Tuning an antibody Fv against UPF0235 protein KC929_02990

The target is UPF0235 protein KC929_02990 from Patescibacteria bacterium.

Target sequence: MENKIRIAVRVQPNARVNRVEKVGVVSYRVMTTASPEAGKANQAVIKLLAKHLGVAASLITLISGGNARDKVFQIQT

Starting heavy and light chains, each numbered sequentially: VH: EVQLAESGGGLVQPGGSLRLSCAASGFTLSNYNMHWVRQVTGNGLEWVSTIDVDGETYYSDSVKGRFTVSRENAKNALFLQINGLRAGDTAVYYCARFIIIVSSSILLWGRGTLVTVSS VL: DIQMTQSPSSLSASLGDRVTITCRASQTIGDYLNWYQQKPGKAPKLLIYGASNLQIGVPSRFSGSGSGTDFTLTISSLQPEDFATYYCQQINSSTPITFGQGTRLEIK

In silico complex, binder last:
């Protein structure tokens, strides 16, 4: 059985800390020290989410919001 | 169908060793943090060990230096080498996958394997 | 380490009663709190995840509430099959993951 879960993520790049914060049932706020350059911030967010959730980063993909602070990720479980 | 199945428990003398195995089916074990949890008869649940997705290992103070958690990705299996066994290690040992995700269908326990340490 | 304290350690209740079990964390864990039911000889069964979300297949008489440090599991109308031991589990920190000591529920 393949489960796919979508989560909404508000990203704060160039933060002083790396932090993941659950703000709702399917909503997170992620602070990253990575620059706002989309490729770097997105990769950093995926790594932080992976560690927070206890899953491999390869199970997390960006669905929308590549250059925006409001992003949607899909987690394959 | 995702499942975890433990094996390798048994009767052992104090100071002895066992190798516990946990076979995962229906998912790739190396994609998740994996845990060992034990339950002494009449007592609550106690975390024993974790191996995370990066391969880092963590142990409770009661087992450090005696227990070693590992996985074999080719076999899709988790292992716990348990050495220097004491009476207090007598317990049912579970392997488990615990994940912080909205869908709870990914919280998974094995059926347990009994380890009995008696002189 | 985050210590989880359950109250009470055991209780007896009659069929149809409302039963409340509490769990207190030694530091804030947000809503990263699960409740389990365990019957003798069986692995723990998930009832509630994320403090208040009912697991699929669990009867609606079970509910959870709380956030931060204080959490409650409620059974609104006790049934015979609810005889079991109940555990809370925090997963805010995975090393170590910690459990409450358990609450044994006996039905009169």
């Amino acid at each position: 059985m393949e489960n796919k879960i979508r989560i909404a993520v508000r990203v704060q790049p160039n933060a002083r800390v790396n932090r993941v914060e659950k703000v709702g049932v399917v909503s997170y706020r992620v602070m990253t020290t990575a620059s706002p350059e989309a490729g770097k911030a997105n990769q950093a967010v995926i790594k932080l989410l992976a560690k927070h959730l206890g899953v491999a980063a390869s199970l997390i993909t960006l669905i929308s919001g590549g250059n925006a602070r409001d992003k949607v990720f899909q987690i394959q479980t | 169908e995702v499942q975890l199945a433990e094996s390798g428990g048994g009767l052992v003398q104090p100071g002895g060793s066992l190798r516990l195995s946990c076979a995962a089916s229906g998912f790739t074990l190396s994609n998740y943090n994996m845990h060992w949890v034990r339950q002494v008869t009449g007592n609550g649940l106690e975390w024993v060990s974790t191996i995370d997705v990066d391969g880092e290992t963590y142990y409770s103070d009661s087992v450090k230096g005696r227990f070693t958690v590992s996985r074999e990705n080719a076999k899709n299996a988790l292992f716990l080498q348990i050495n220097g066994l004491r009476a207090g290690d007598t317990a049912v040992y579970y392997c488990a996958r615990f994940i912080i995700i909205v869908s709870s269908s990914i919280l998974l326990w094995g059926r347990g394997t009994l380890v009995t340490v008696s002189s | 380490d985050i210590q989880m304290t359950q109250s009470p350690s055991s209780l007896s209740a009659s069929l149809g009663d409302r039963v409340t079990i509490t769990c207190r964390a030694s530091q804030t864990i947000g809503d990263y709190l699960n409740w389990y039911q365990q019957k003798p000889g069986k692995a723990p069964k998930l009832l509630i995840y994320g403090a208040s979300n009912l697991q699929i297949g669990v009867p609606s008489r079970f509910s959870g509430s709380g956030s931060g440090t204080d959490f409650t599991l409620t059974i609104s109308s006790l049934q015979p099959e609810d005889f079991a031991t109940y555990y809370c589990q925090q997963i805010n920190s995975s090393t170590p993951i910690t459990f409450g000591q358990g609450t044994r529920l006996e039905i009169k």

Every structure and binding outcome here is an in silico prediction from a model, with nothing measured.

What happens when the starting design takes heavy N33V and heavy I101P?

Prediction: The pair is predicted to be harmless, and the start remains the running best. In CDR-H1, Val33 keeps Asn33's packing and backbone hydrogen bond with target Gly54. In CDR-H3, Pro101 gives up isoleucine's contacts with target Ile5 and Ile75, while light Ser93 gains a hydrogen bond to target His52. Gains and losses may cancel.

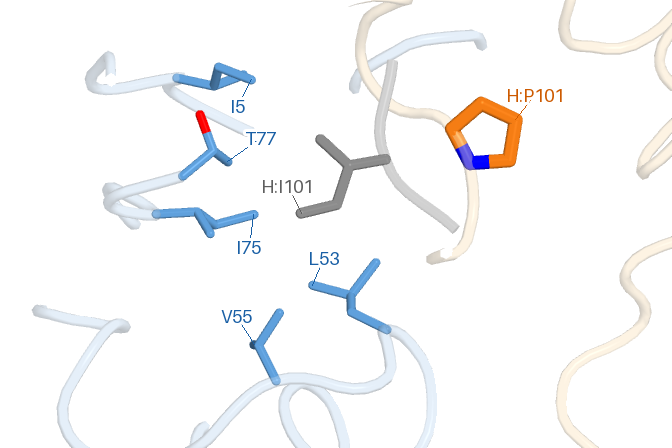
Heavy I101P, with the old side chain gray, the new one orange, and target residues including Ile5 and Ile75 blue. Only one of the repeated predictions is pictured each time, with dashes for its possible hydrogen bonds; only those that persist from model to model count as bonds in the text.

How do heavy S105L and light Y32L fare?

Prediction: Predicted affinity falls, so neither is kept. Light Tyr32 in CDR-L1 lies against target Lys22 and His52 and hydrogen bonds to the histidine. Leucine has no hydroxyl and holds neither contact. Heavy position 105 makes no lasting contact either way, making the tyrosine's loss the likelier cause.

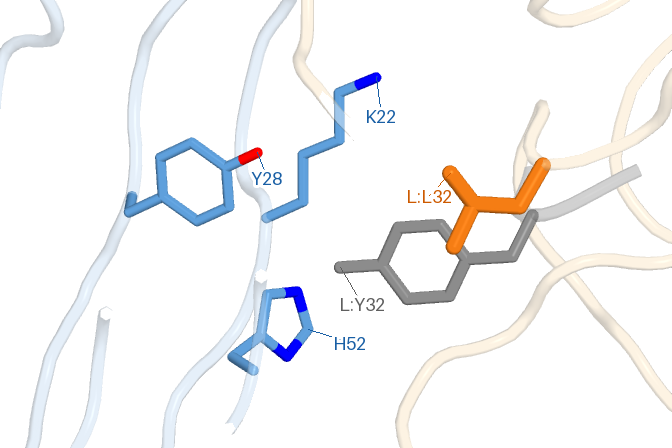
Light Y32L with target Lys22, Tyr28 and His52.

What about heavy N33G with heavy V102S?

Prediction: The calculation strongly disfavors this step, and the start stands. Gly33 retains the backbone bond to target Gly54 but no longer packs there. Val102 in CDR-H3 rests on target Val25, which the polar serine only grazes. Either loss of packing could be responsible.

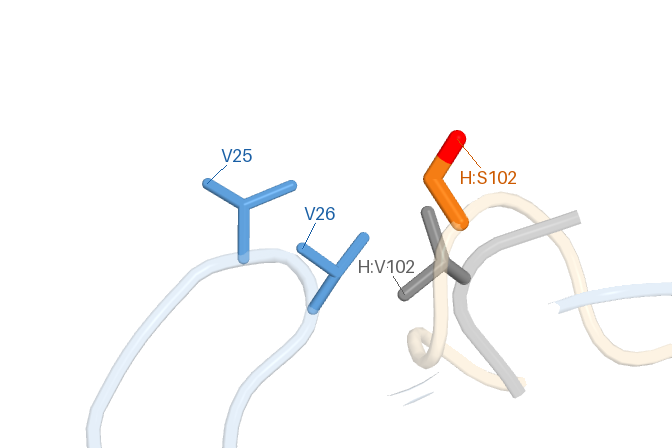
Heavy V102S with target Val25 and Val26.

How does the design respond to heavy N31V and heavy I99R?

Prediction: Predicted affinity falls sharply, and both swaps are dropped. Val31 in CDR-H1 reproduces asparagine's contacts with target Ala56 and Leu59. Ile99 in CDR-H3 sits loosely beside target Leu53 and Val55, whereas arginine just brushes target Thr77. A charge may be unwelcome in that nonpolar spot, though so little lost contact hardly explains the drop.

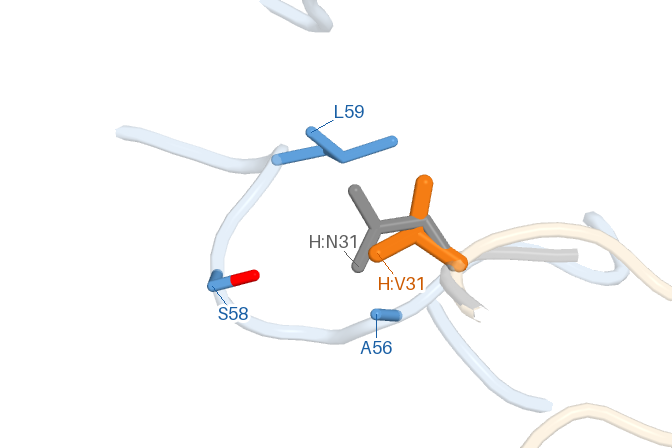
Heavy N31V with target Ala56, Ser58 and Leu59.

What comes of heavy I101E together with light Y32R?

Prediction: The pair is expected to hurt and is set aside. Heavy Glu101 leaves the hydrophobic target residues Ile5 and Ile75, and light Arg32 loses tyrosine's hold on target Lys22 and His52. Since Pro101 shed the same packing in a tolerated pair, suspicion leans toward the missing tyrosine, although glutamate's charge could also cost something.

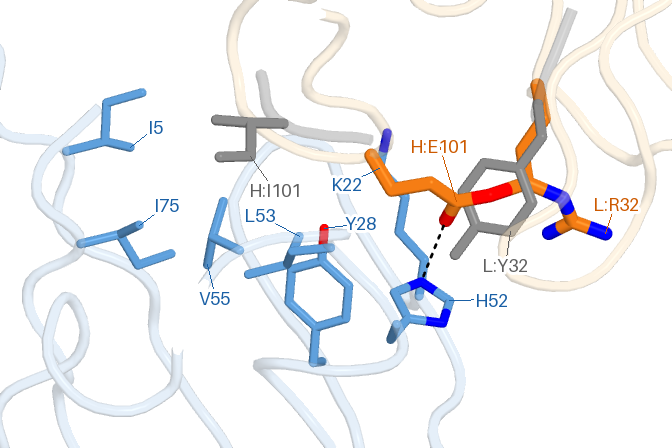
Heavy I101E and light Y32R with target Ile5, Lys22, His52 and Ile75.

What is the effect of heavy N31K and heavy I106R?

Prediction: Predicted affinity rises, and this becomes the running best. Lys31 preserves the contacts with target Ala56 and Leu59 and adds a hydrogen bond to target Ser58. Ile106 in CDR-H3 has no stable contact, but arginine reaches the target's Ile5 and Thr77, hydrogen bonding to Thr77 and the Glu2 backbone. Long side chains with polar tips seem to extend the interface, though their shares cannot be separated.

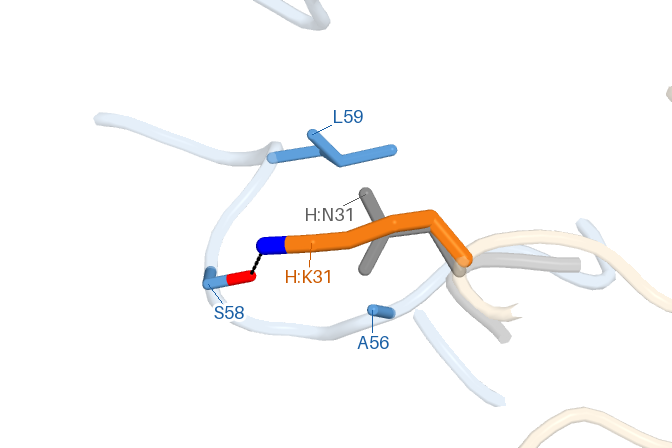
Heavy N31K with target Ala56, Ser58 and Leu59.

How do heavy N33R and heavy I100R compare with that design?

Prediction: They are superior by the score, and both carry forward. Arg33 still meets target Gly54 and adds a hydrogen bond to the backbone of target Lys51, despite their like charges. Ile100 in CDR-H3 has only faint contacts in the preceding model, while Arg100 packs against target His52 and bonds to the backbones of target His52 and Leu53. Heavy Ile99 also settles onto target Leu53. Carbonyls at a helix end often lack partners, which may be why arginine suits this spot.

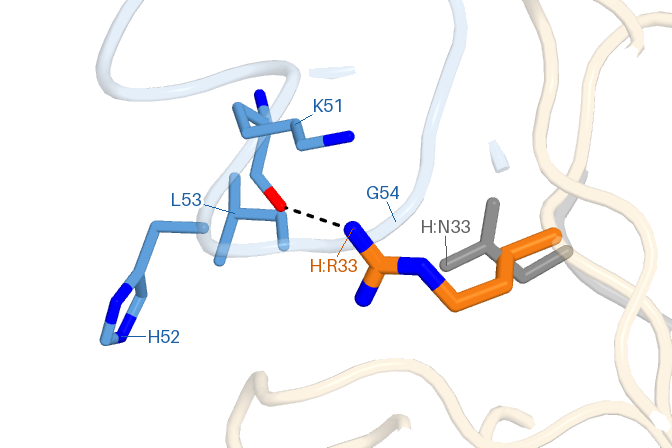
Heavy N33R with target Lys51, His52, Leu53 and Gly54.

What follows from heavy R33L and heavy R100G?

Prediction: The step is predicted to be very harmful, so the arginines stay. The backbone bonds to target Gly54 and Leu53 survive, but the bonds to the target's Lys51 and His52 backbones vanish, along with packing on His52. Heavy Arg106 also loses its bond to target Thr77. Main-chain pairing alone appears insufficient.

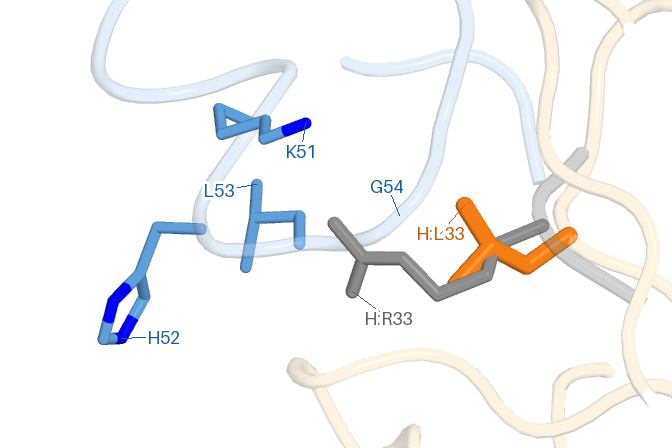
Heavy R33L with target Lys51, His52, Leu53 and Gly54.

Where do heavy K31M and heavy V102M leave the design?

Prediction: Predicted affinity is essentially unchanged, as is the running best. Met31 keeps the contacts with target Ala56 and Leu59 without the bond to target Ser58, suggesting that bond is dispensable. Met102 trades target Val25 for target Lys22, whose long hydrocarbon stem offers another surface to rest on.

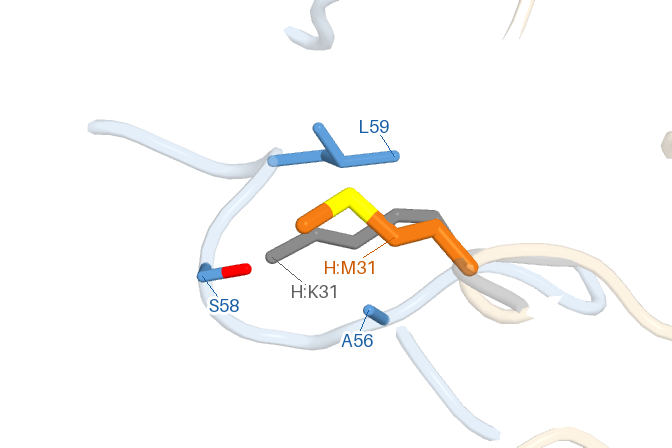
Heavy K31M with target Ala56, Ser58 and Leu59.

What do heavy F98M and light N53V do?

Prediction: The calculation is indifferent, and neither is adopted. Heavy Phe98 in CDR-H3 only skims target Leu53, and methionine finds no firm contact. Light position 53 in CDR-L2 has no steady partner before or after. Heavy Ile99 shifts from target Leu53 to Gly54, apparently without consequence.

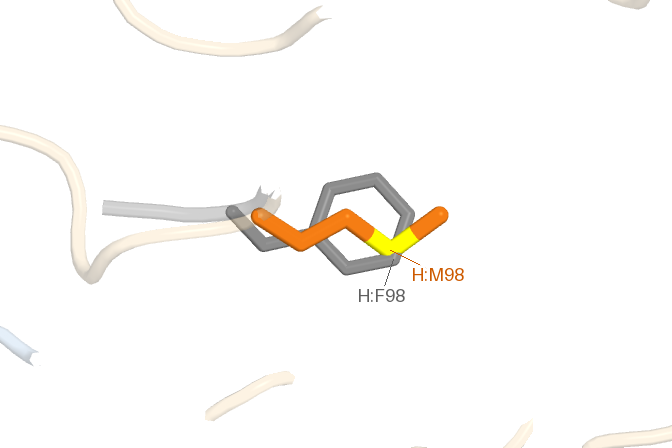
Heavy F98M, with no target residue near enough to draw.

How does the pairing of heavy R33S and heavy R97H turn out?

Prediction: It is far inferior by the score and is discarded. Ser33 holds target Gly54 but loses the bond to the target's Lys51 backbone. His97 in CDR-H3 gives up arginine's light touch on target Thr77. Heavy Tyr32 also comes off target Thr77, and heavy Ile99 off target Leu53, so the damage may spread beyond the swapped positions.

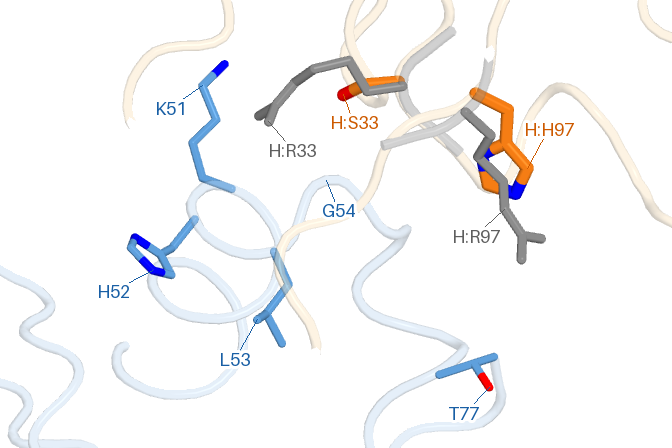
Heavy R33S and R97H with target Lys51, Gly54 and Thr77.

What happens with heavy I101L and light G30D?

Prediction: The calculation favors this pair, making it the running best. Heavy Leu101 keeps target Ile5 and Ile75 and adds target Leu53. Light Asp30 in CDR-L1 forms a salt bridge with target Lys22 where glycine offered nothing. Heavy Arg106 gains target Asn3 and the Thr77 backbone, while heavy Arg100 loses its bond to the target's His52 backbone and heavy Ile99 leaves target Leu53. Fuller hydrophobic packing and charge pairing could both contribute.

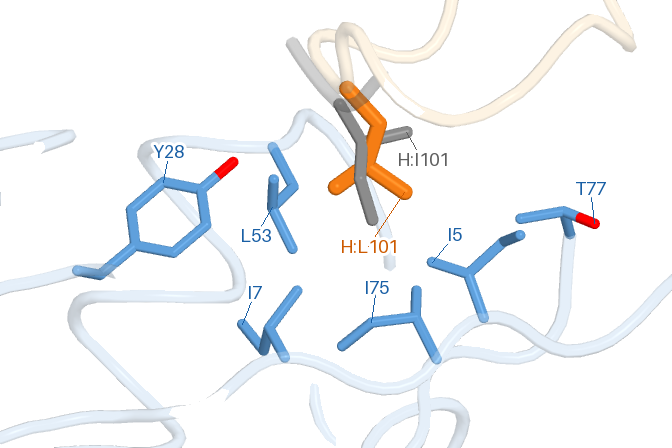
Heavy I101L with target Ile5, Leu53 and Ile75.

What is the result of heavy Y32Q and light D30Y?

Prediction: These swaps are expected to hurt badly and are not retained. Heavy Tyr32 in CDR-H1 packs against target Val55, Leu59 and Thr77 and bonds to the target's Gln76 backbone. Glutamine manages only glancing contacts. Uncharged light Tyr30 forfeits the salt bridge to target Lys22, and several heavy CDR-H3 contacts with target Thr77 also go, so blame cannot be assigned to one swap.

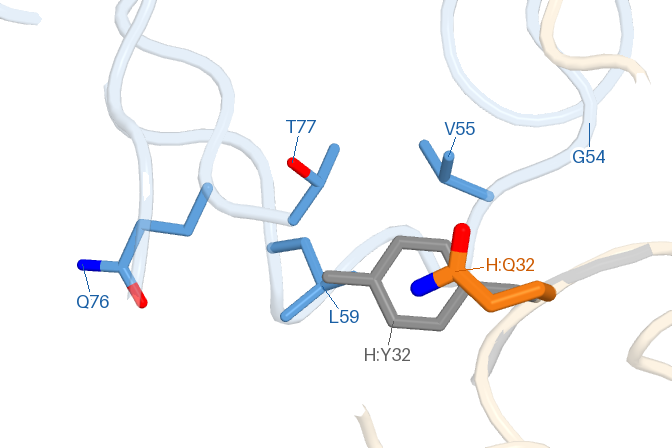
Heavy Y32Q with target Val55, Leu59, Gln76 and Thr77.

And heavy Y32S combined with heavy I99L?

Prediction: Predicted affinity drops steeply, leaving the running best in place. Ser32 has a hydroxyl but lacks the ring's reach, and merely grazes target Gly54. Leu99 keeps target Val55 but exchanges target Thr77 for Gly54. This time the light chain is unaltered, which strengthens the case that the heavy-chain packing around target Val55 and Thr77 matters.

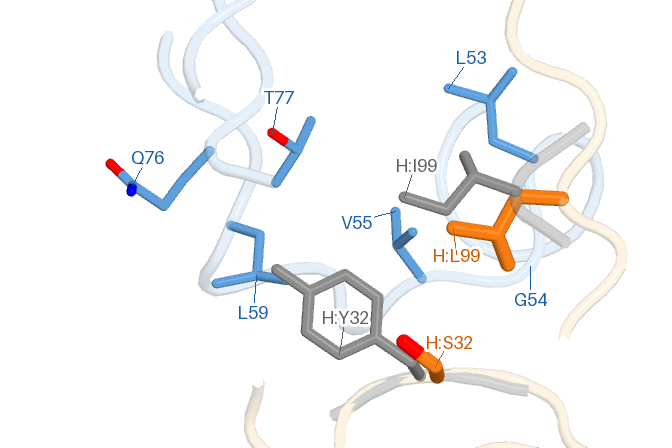
Heavy I99L and Y32S with target Gly54, Val55, Leu59 and Thr77.

How do heavy K31I and heavy S103P perform?

Prediction: The step is predicted to be harmful and is not carried forward. Ile31 matches lysine's contacts with target Ala56 and Leu59, and Pro103 in CDR-H3 packs on target Ile5, which serine scarcely reaches. Those contacts do not explain the result. However, heavy Tyr32 and Arg97 lose their bonds to the target's Gln76 and Thr77 backbones, perhaps because proline or the branched isoleucine constrains a loop.

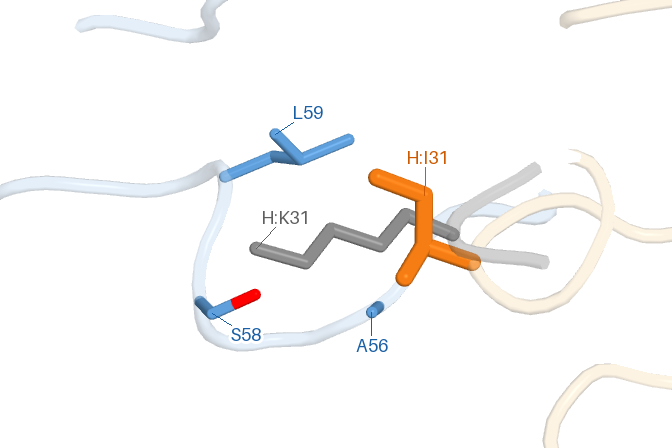
Heavy K31I with target Ala56, Ser58 and Leu59.

What about heavy D54N alongside heavy I99V?

Prediction: The calculation disfavors them, and the running best holds. Asp54 in CDR-H2 forms a salt bridge with target Lys51, which neutral asparagine cannot replace. Val99, one carbon smaller than isoleucine, keeps target Val55 but loses target Thr77. Heavy Tyr32 and Arg97 again lose their bonds to the target backbone. Either swap could account for the decline.

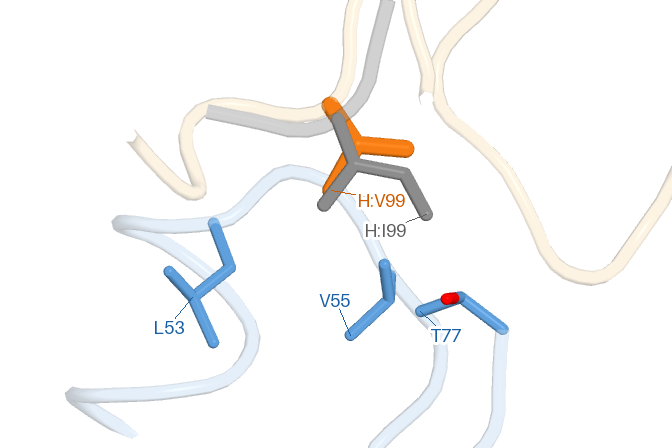
Heavy I99V with target Leu53, Val55 and Thr77.

What do heavy Y32G and heavy R33G bring?

Prediction: The design is much inferior by the score, so both are rejected. Gly32 loses tyrosine's packing and its bond to target Gln76. Gly33 keeps only the backbone bond to target Gly54. Light Asp31 and Tyr32 gain some packing, but it seems no substitute for two large side chains, and adjacent glycines may also loosen the loop.

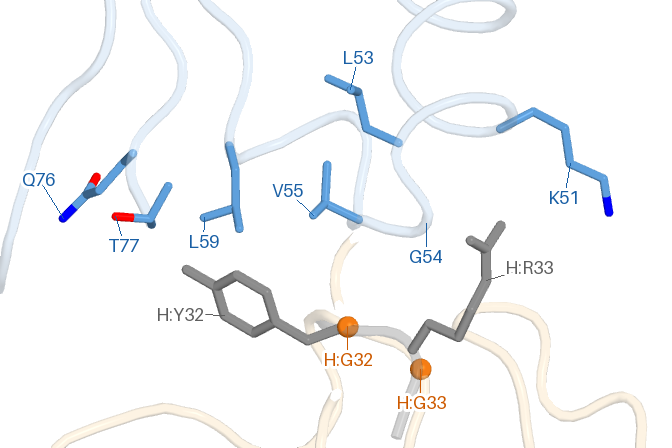
Heavy Y32G and R33G with target Lys51, Gly54, Val55, Leu59 and Gln76.

How does heavy I99V fare with heavy S105L?

Prediction: Predicted affinity falls, and the swaps are left out. Val99 again loses target Thr77, and heavy Tyr32 and Arg97 again lose their bonds to the target backbone. Position 105 still has no lasting contact. Two declines with different partners point toward valine being too short, although it is never tried alone.

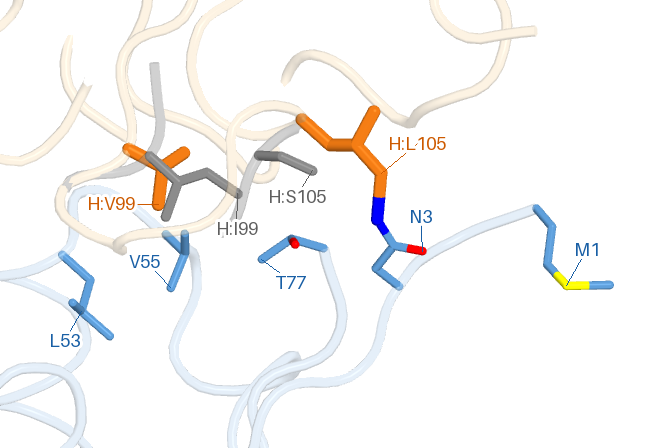
Heavy I99V and S105L with target Asn3, Val55 and Thr77.

Which design is best overall?

It carries heavy N31K, N33R, I100R, I101L and I106R plus light G30D. The calculation favors it far above the start and is confident in its modelled interface.

Final sequences: VH: EVQLAESGGGLVQPGGSLRLSCAASGFTLSKYRMHWVRQVTGNGLEWVSTIDVDGETYYSDSVKGRFTVSRENAKNALFLQINGLRAGDTAVYYCARFIRLVSSSRLLWGRGTLVTVSS VL: DIQMTQSPSSLSASLGDRVTITCRASQTIDDYLNWYQQKPGKAPKLLIYGASNLQIGVPSRFSGSGSGTDFTLTISSLQPEDFATYYCQQINSSTPITFGQGTRLEIK

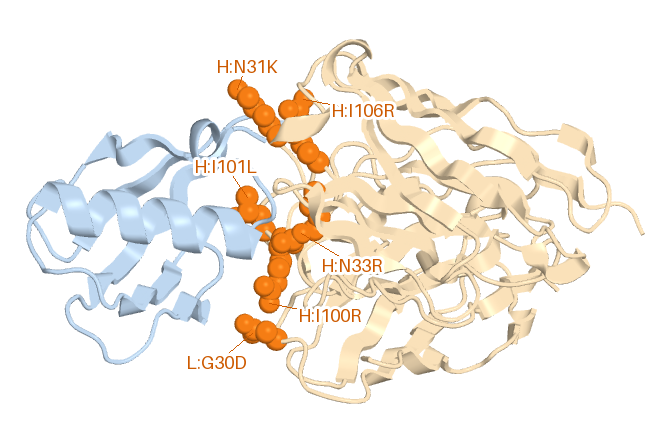
The final complex, with the target pale blue, the binder pale orange, and side chains that differ from the start as orange spheres.

What does this target want from a binder?

The predictions favor backbone hydrogen bonds from heavy positions 100, 33 and 31 to target Leu53, Gly54 and Ala56, reinforced by arginines at heavy 33 and 100 reaching target Lys51 and His52. Heavy 31 accepts lysine or methionine. Around the target's Val55, Leu59 and Thr77, they favor tyrosine at heavy 32 and isoleucine at heavy 99, with heavy Val53 alongside and heavy Arg97 and Arg106 bonding to the target's end. Heavy Leu101 suits the patch of target Ile5, Leu53 and Ile75, and heavy 102 does well with a nonpolar side chain.

The preferred designs meet the target's lysines with acids: heavy Asp52 and Asp54 for Lys51, and light Asp30 and Asp31 for Lys22. Light Tyr32 spans target Lys22 and His52.

The predictions argue against replacing either Tyr32, trimming the interface arginines, shortening or charging heavy 99, and removing salt bridges. Because every step pairs two swaps, these preferences remain inferences, firmest where they recur.